User: The target is a DUF3243 domain-containing protein from Bacilli.

Target sequence: MGLLQNWEQWTSFLGKQVSDAKESGMPNKMIEKAAVQIGEYLAKNVDPQNEQERVLSDLWSVAEKDEKQAIASCIMKLVQNKPQH

Starting nanobody sequence: QVQLVESGGGLVQPGGSLRLSCVDSRSFNGVTIMNWYRQAPGKERELVAALLINDIEVYADSVKGRFTISRDNAKNTVYLQMRDLKPEDTAVYYCNLRRSSGNPKSPWGQGTQVTVSS

The two are predicted to dock like this:
Amino acid sequence: MGLLQNWEQWTSFLGKQVSDAKESGMPNKMIEKAAVQIGEYLAKNVDPQNEQERVLSDLWSVAEKDEKQAIASCIMKLVQNKPQH
Amino acid sequence: QVQLVESGGGLVQPGGSLRLSCVDSRSFNGVTIMNWYRQAPGKERELVAALLINDIEVYADSVKGRFTISRDNAKNTVYLQMRDLKPEDTAVYYCNLRRSSGNPKSPWGQGTQVTVSS
Repeated sequence: MGLLQNWEQWTSFLGKQVSDAKESGMPNKMIEKAAVQIGEYLAKNVDPQNEQERVLSDLWSVAEKDEKQAIASCIMKLVQNKPQH
Repeated sequence: QVQLVESGGGLVQPGGSLRLSCVDSRSFNGVTIMNWYRQAPGKERELVAALLINDIEVYADSVKGRFTISRDNAKNTVYLQMRDLKPEDTAVYYCNLRRSSGNPKSPWGQGTQVTVSS
């Protein structure tokens, strides 16, 4: 069962990666650029493994460059400030 | 004893090239981010390039297209290849490695001076 199989595991992993980058002193704009590169890689090479990923994949497929940056920015905020239940 | 040693700096004319090296006494196992920073006189240290998981490369806008970060795990070395150097690139360059264990900040090395002038 891979990291992408479970939305909660995936978002937790991303949250840790964003936190580590911030602790290295990476500005949010650099982190955002990395997130867009990761998104492009996933869109090319990885099929969605759940409904959340399918929705993201569909949005990405129609997004223009500035919209992809906005999606990446929203994901970064989501994984950093995700409420715990 | 953990030490990062930067080298490869020097005096170069505008348009020139340099390759910086950063050697760590420890293996790169567990390193999650490899960073190059620079600090010009009177300015704050800024991140210029980073190598993330899966070798994803991220650059500051001021150096994108001119600098390339890379690594050689066999030599425990991180490189910064600098091309088309400009006077604005004049600074002391530092590397720093972040490890997955969340340990306290690694000590900074002495850095390597890059001077770009005609």

Expert: All structures and binding outcomes here are computed predictions, and none comes from an experiment.

User: Numbering each chain sequentially, what does L52Y+Y59V in the nanobody's CDR2 do?

Expert: Predicted binding is weaker. The design adds an aromatic ring at position 52 and removes one at 59. Neither it nor the starting nanobody can be placed reliably on the target, so no contacts explain the result. The starting sequence remains the template, the best design so far and the base for further substitutions.

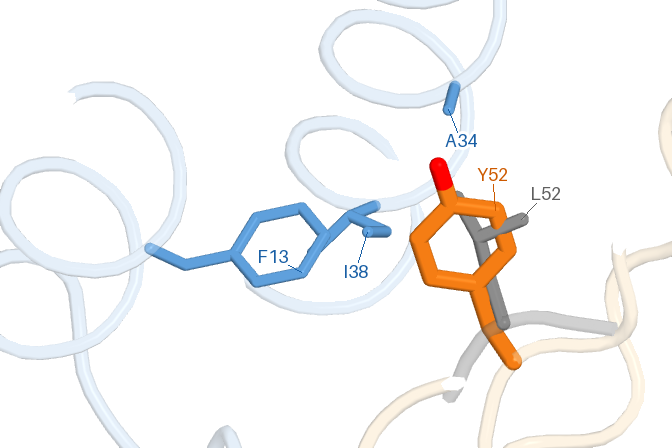
L52Y near target F13, A34 and I38, with the old binder laid onto the new pose, the old side chain gray, the new one orange and target residues blue. These views use one predicted model apiece and draw its polar contacts as dashes; the discussion ignores those that don't recur across predictions.

User: What about I33Q+I56L+Y59L?

Expert: Predicted affinity is about the same. Position 33 in CDR1 becomes polar, while 56 and 59 in CDR2 both become leucine. There is still no dependable binding geometry to interpret, and the substitutions are not kept.

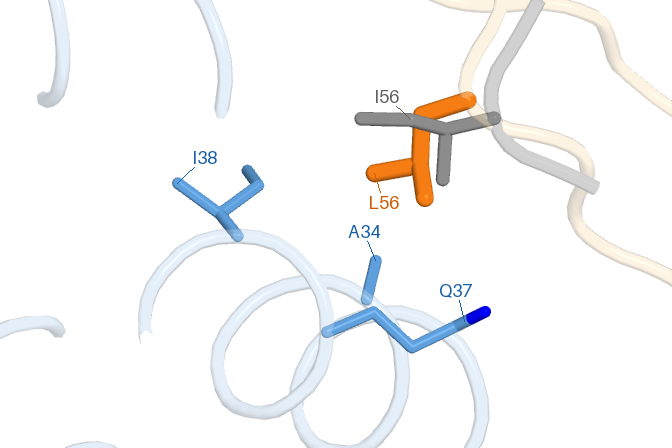
I56L beside target A34, Q37 and I38.

User: How does E57S+K105L fare?

Expert: It is predicted to improve binding. The nanobody now takes a credible position on the target, with S57 in CDR2 making a backbone hydrogen bond to target Q37. L105 in CDR3 has no consistent partner. Each substitution removes a long, charged side chain, but their effects cannot be separated, and there are no trustworthy earlier contacts for comparison. This design becomes the template.

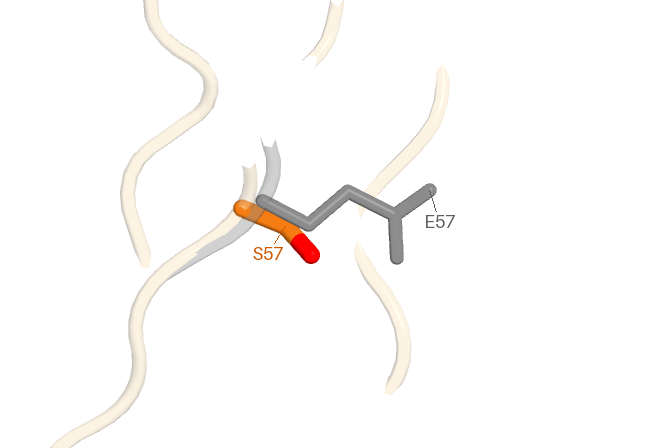
E57S, with no target residue near enough to draw.

User: What happens with I56Y?

Expert: Predicted affinity falls sharply. In the template, I56 rests against A34, Q37 and I38 on a target helix, whereas with tyrosine the nanobody has no reliable placement. A branched aliphatic side chain suits this largely nonpolar patch, and the longer, rigid phenol is probably too bulky for it. I56 stays.

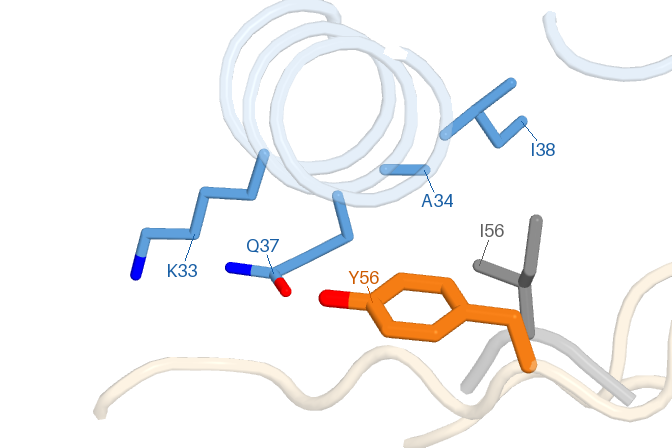
I56Y with target K33, A34, Q37 and I38.

User: And T32S+L52A+G102S?

Expert: This combination is predicted to impair binding. Beforehand, T32 in CDR1 and G102 in CDR3 only graze target D20, and L52 lightly touches target M26 and A34. Afterwards, the binding geometry is uncertain. Shortening residue 52 may remove what little hydrophobic contact it offers, though any of the three changes could contribute. The template is unchanged.

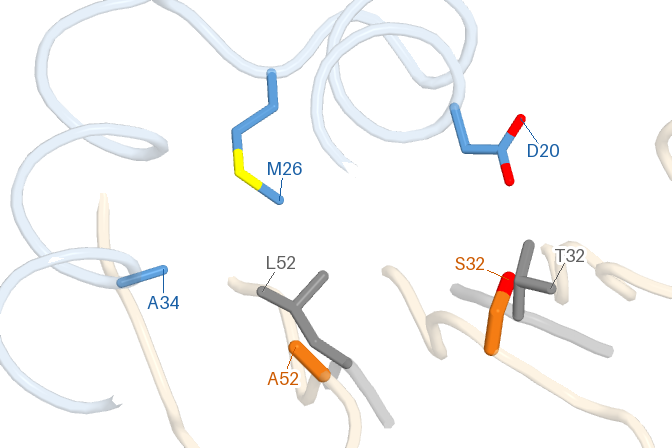
T32S and L52A with target D20, M26 and A34.

User: What does V58I+Y59D do?

Expert: Predicted binding hardly changes. In CDR2, V58 lies against target M26, M30, K33 and A34, while isoleucine covers M30, A34 and Q37. D59 replaces tyrosine's glancing contacts with a salt bridge and a backbone hydrogen bond to target K33.

Elsewhere, binder N54 meets target Y41 and binder K64 no longer sits near the like charge of target K33, but S57 loses its bond to target Q37. The apparent gains bring no net benefit, so the design is not adopted.

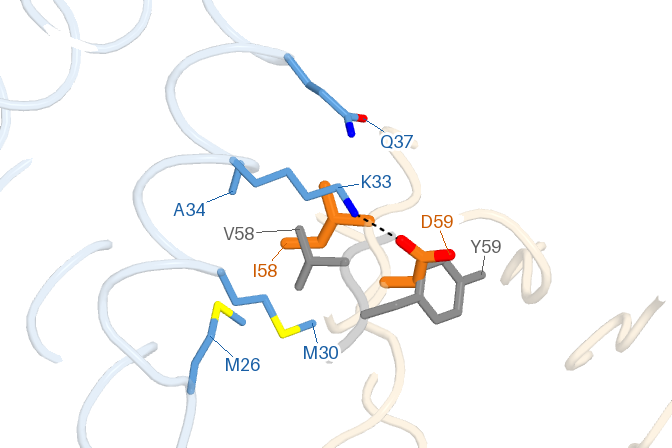
V58I+Y59D with target M26, M30, K33, A34 and Q37.

User: What is the effect of I53F?

Expert: Predicted affinity rises. Isoleucine at this CDR2 position only brushes target F13 and Q17, whereas phenylalanine packs against both and reaches target I38. The larger ring plausibly fills a hydrophobic space that isoleucine leaves open. Binder T32 also gains a hydrogen bond to target D20. As the only substitution, I53F accounts for the improvement, and it joins the template.

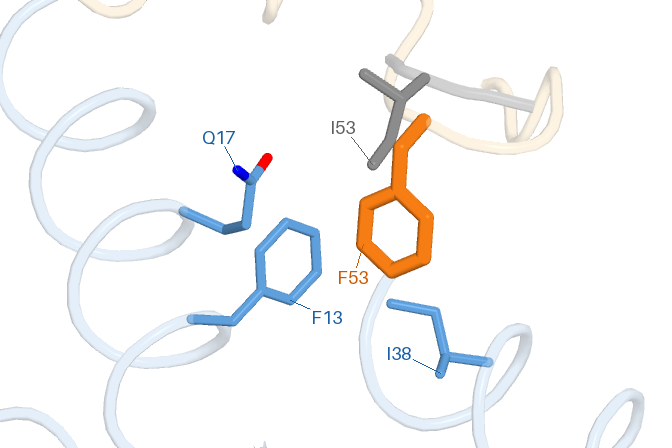
I53F among target F13, Q17 and I38.

User: How about L52F+R98K?

Expert: Predicted binding is stronger. Where leucine skims target M26 and A34, F52 settles against both and against A21, a nonpolar surface well suited to a phenyl ring. In CDR3, K98 keeps arginine's packing with target D20 and E23 and the salt bridge to E23, but gives up the salt bridge and backbone hydrogen bond to D20.

Target Y41 gains a hydrogen bond from binder N54 and packing from I56, which leaves target A34. Binder S101 adds a backbone hydrogen bond to target D20. The contacts suggest that F52 helps, without isolating it, and both substitutions are carried forward.

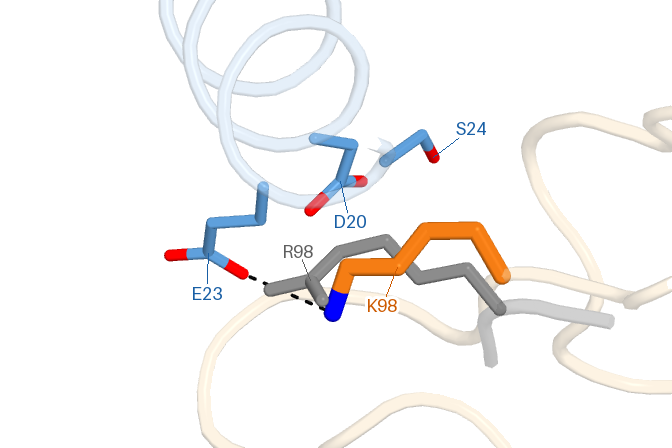
R98K with target D20, E23 and S24.

User: What follows from F52A+K98R?

Expert: Predicted binding is much weaker. Of the ring's contacts with target A21, M26 and A34, alanine retains only a faint touch on M26. Binder N54 loses its hold on target Y41, and N35 its hydrogen bond to target S24. R98 forms salt bridges with both target D20 and E23, so the vacated hydrophobic patch seems the likelier cause. The template keeps F52 and K98.

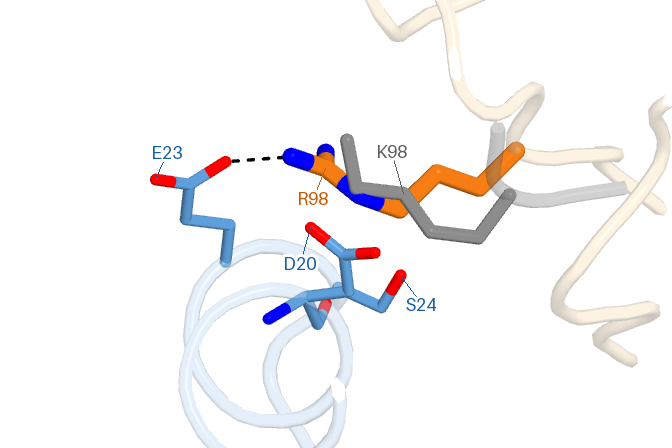
K98R with target D20, E23 and S24.

User: And F52P alone?

Expert: Predicted affinity falls. Proline just reaches target A34 and loses A21 and M26, while binder N54 and I56 both let go of target Y41. This suggests that F52 supports the neighboring loop as well as covering its own patch, although proline's backbone constraint may also disturb CDR2. F52 is retained.

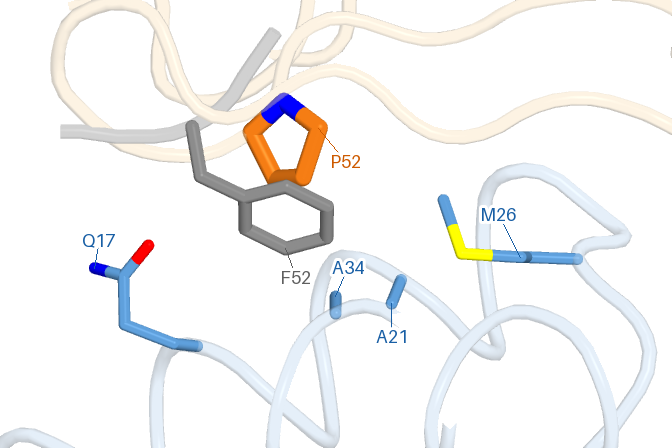
F52P with target Q17, A21, M26 and A34.

User: What does I56V+L105I give?

Expert: The pair is predicted to impair binding. Valine, one carbon shorter, still meets target Q37 and I38 but no longer reaches Y41. I105 loses leucine's light contact with target E23 and S24. In addition, binder S101 loses its bond to target D20, and binder K64 comes near the positive charge of target K33. Several small costs may be adding up, and neither substitution is kept.

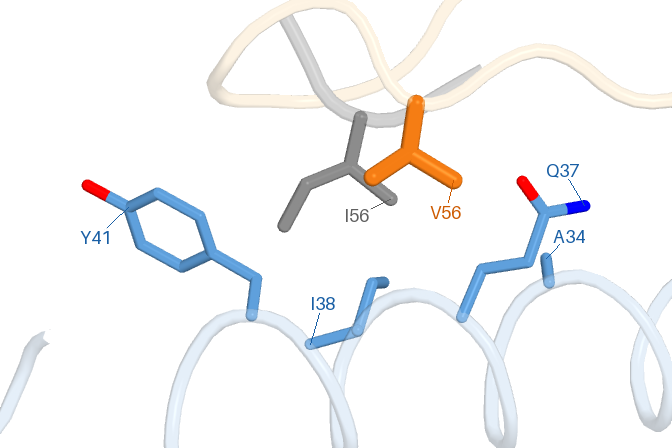
I56V with target A34, Q37, I38 and Y41.

User: How does T32S+Y59Q+G102V do?

Expert: Predicted affinity rises. S32 preserves threonine's hydrogen bond and packing with target D20 and adds a hydrogen bond to target Q17, perhaps because its hydroxyl turns more freely without the adjacent methyl. Q59 makes a backbone hydrogen bond to target K33, where tyrosine only skims M30 and K33. Residue 102 has no lasting contact before or after, and binder S101 loses its bond to target D20. All three substitutions enter the template, with their individual shares unresolved.

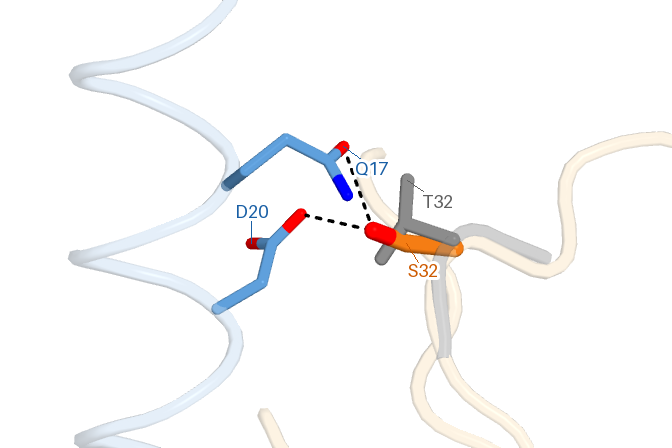
T32S beside target Q17 and D20.

User: What about F52V+F53G?

Expert: This is predicted to impair binding severely. V52 keeps only a marginal contact with target A34, and G53 has no side chain to offer target F13 and I38. Binder S32 loses its bond to target Q17 and its packing with D20, and N54 loses its bond to target Y41. New contacts from I56 to target A34 and from S57 to target Q37 do not compensate, probably because the two rings form the hydrophobic center of the interface. The template stands.

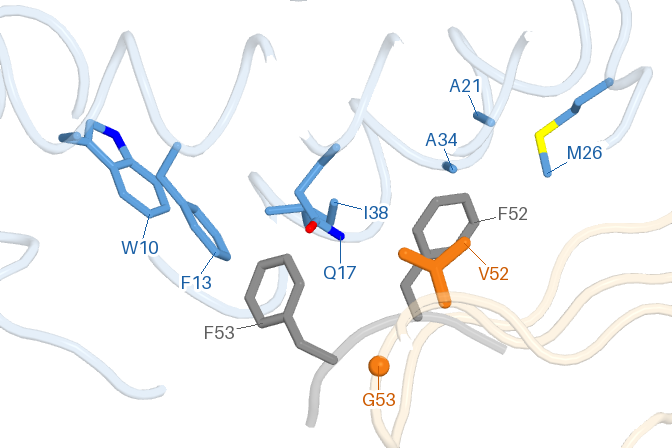
F52V+F53G with target W10, F13, Q17, A21, M26, A34 and I38.

User: What happens with Q59Y+K98R+P104G?

Expert: Predicted binding is weaker. Y59 loses the backbone hydrogen bond to target K33. In this template K98 forms salt bridges with both target D20 and E23, whereas arginine pairs only with D20. Glycine removes P104's packing against target E23 and may loosen CDR3. Binder S57 gains a bond to target Q37, but S32 loses one to target Q17. With losses at all three sites, none can be singled out, and the design is set aside.

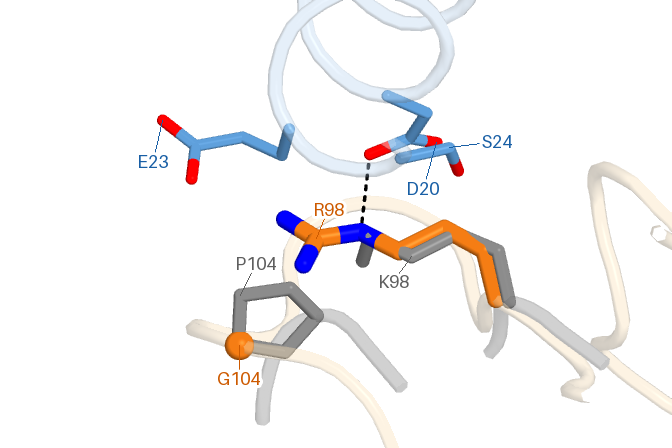
K98R and P104G with target D20, E23 and S24.

User: And S32G+F53S?

Expert: Predicted affinity falls. Glycine lacks the hydroxyl that suits S32 to target Q17 and D20, and serine at 53 is too small and polar to replace a ring against target F13 and I38. Neither new residue holds a contact. Binder F52 also loses target A21 and N54 loses target Y41, although S57 bonds to target Q37. S32 and F53 stay in the template.

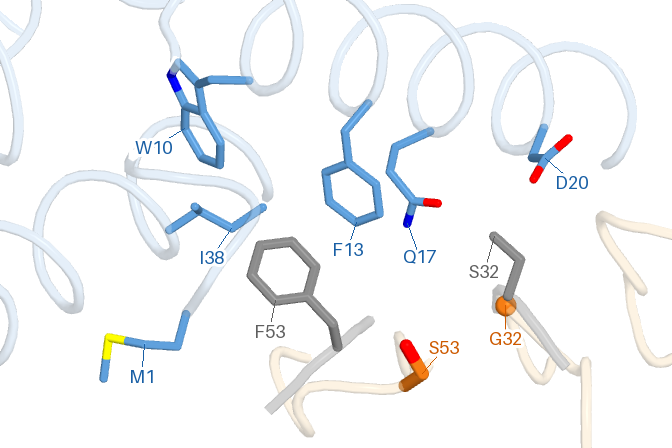
S32G+F53S with target M1, W10, F13, Q17, D20 and I38.

User: What is the result of F28L+D55G+Q59Y?

Expert: The design has weaker predicted binding. Residues 28 in CDR1 and 55 in CDR2 make no persistent target contact in either form, while Y59 again forfeits the backbone bond to target K33. Binder S57 gains its bond to target Q37, but F53 parts from target I38 and N54 from target Y41. A shift in CDR2, possibly encouraged by the flexible glycine, could explain this. Nothing is carried forward.

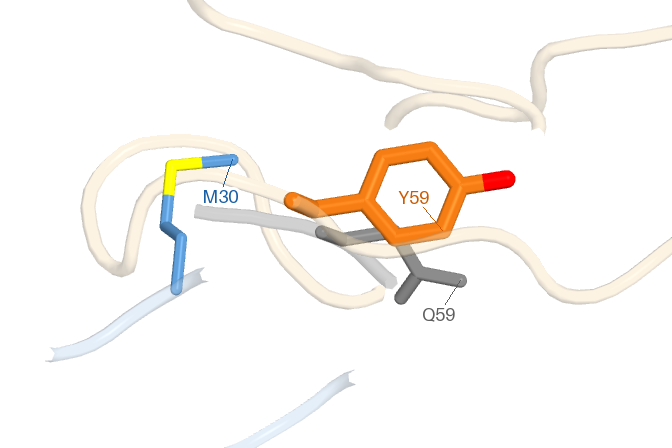
Q59Y near target M30.

User: What does A50L do?

Expert: Predicted affinity falls steeply. A50 in CDR2 lies just within reach of target M26 and M30, and with leucine there the complex can no longer be modelled with confidence. Although leucine is chemically compatible with methionine, there is probably no room for it. A light contact need not mean an empty pocket. A50 remains.

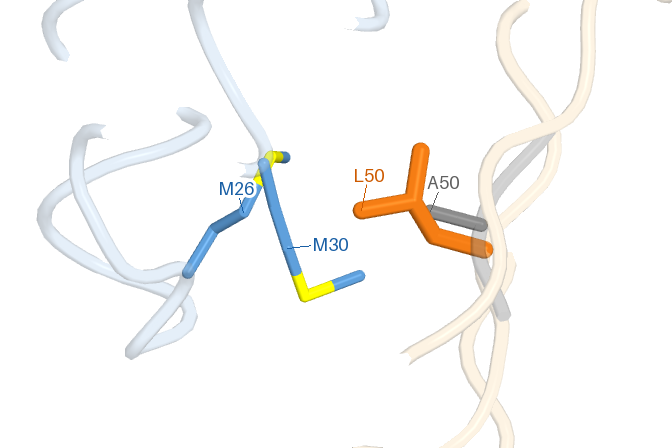
A50L beside target M26 and M30.

User: How about S57T+N103T?

Expert: Predicted binding is essentially unchanged. Threonine at 57 grazes target Q37 just as serine does, and residue 103 in CDR3 has no regular partner either way. Binder F52 loses contact with target A21 at no evident cost. These peripheral positions seem to tolerate modest polar exchanges, and the template is left as it is.

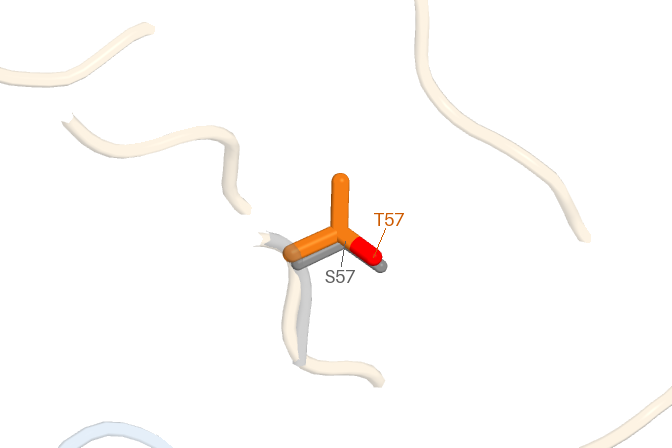
S57T, with no target residue near enough to draw.

User: What comes of F52S+N54L?

Expert: It is predicted to impair binding. Serine gives up the ring's packing against target A21, M26 and A34 for a slight touch on I38. L54 still lies against target Y41, but its side chain cannot form asparagine's hydrogen bond. Binder I56 also loses Y41, while S57 bonds to target Q37. Either substitution could be responsible, and neither is adopted.

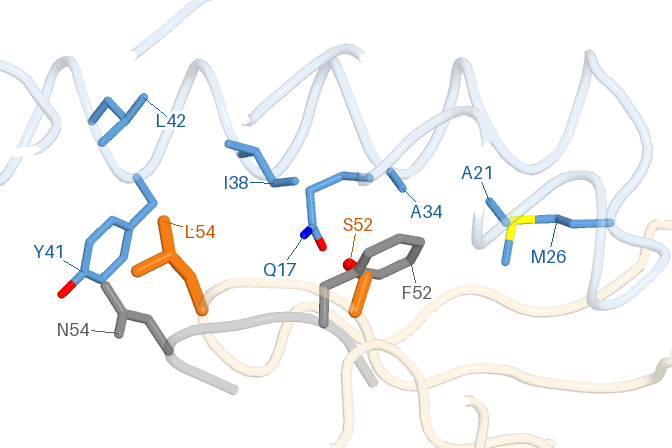
F52S+N54L with target Q17, A21, M26, A34, I38, Y41 and L42.

User: Which design is best overall?

Expert: It is the one carrying T32S+L52F+I53F+E57S+Y59Q+R98K+G102V+K105L. Its predicted binding is far stronger than the starting nanobody's, and its interface is modelled with moderate confidence.

Final sequence: QVQLVESGGGLVQPGGSLRLSCVDSRSFNGVSIMNWYRQAPGKERELVAALFFNDISVQADSVKGRFTISRDNAKNTVYLQMRDLKPEDTAVYYCNLKRSSVNPLSPWGQGTQVTVSS

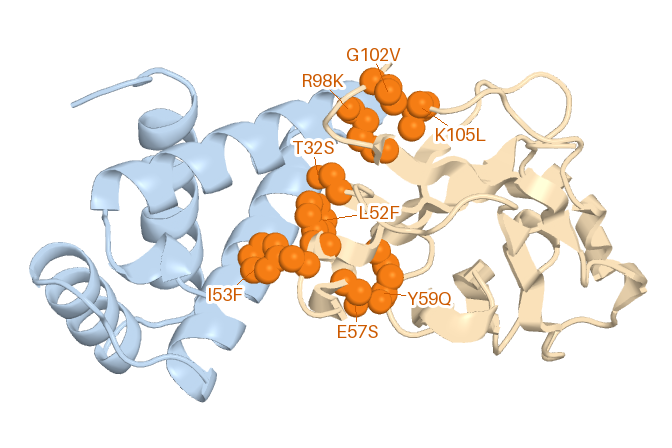
The whole final complex, with the target pale blue, the binder pale orange and side chains that differ from the start as orange spheres.

User: What does this target want from a binder?

Expert: The predictions favor a hydrophobic CDR2 center, with phenylalanine at 52 against target A21, M26 and A34, and phenylalanine at 53 against target F13 and I38. Beside them, isoleucine at 56 spans target Q37, I38 and Y41, while binder V58 and framework L47 cover target M30. Position 50 is best left small.

Polar partners surround this center. The favored design has hydrogen bonds from S32 to target Q17 and D20, from N35 and Y37 to target S24, and from N54 to target Y41, plus a backbone bond between Q59 and target K33. Positive K98 pairs with target D20 and E23, with P104 packed alongside, and negative framework D61 pairs with target K29 and K33. None of these residues is tested alone, so their individual value is less certain.

The predictions argue against small residues or proline at 52, small or polar residues at 53, and added bulk such as leucine at 50 or tyrosine at 56. An extra salt bridge does not appear to make up for lost hydrophobic packing.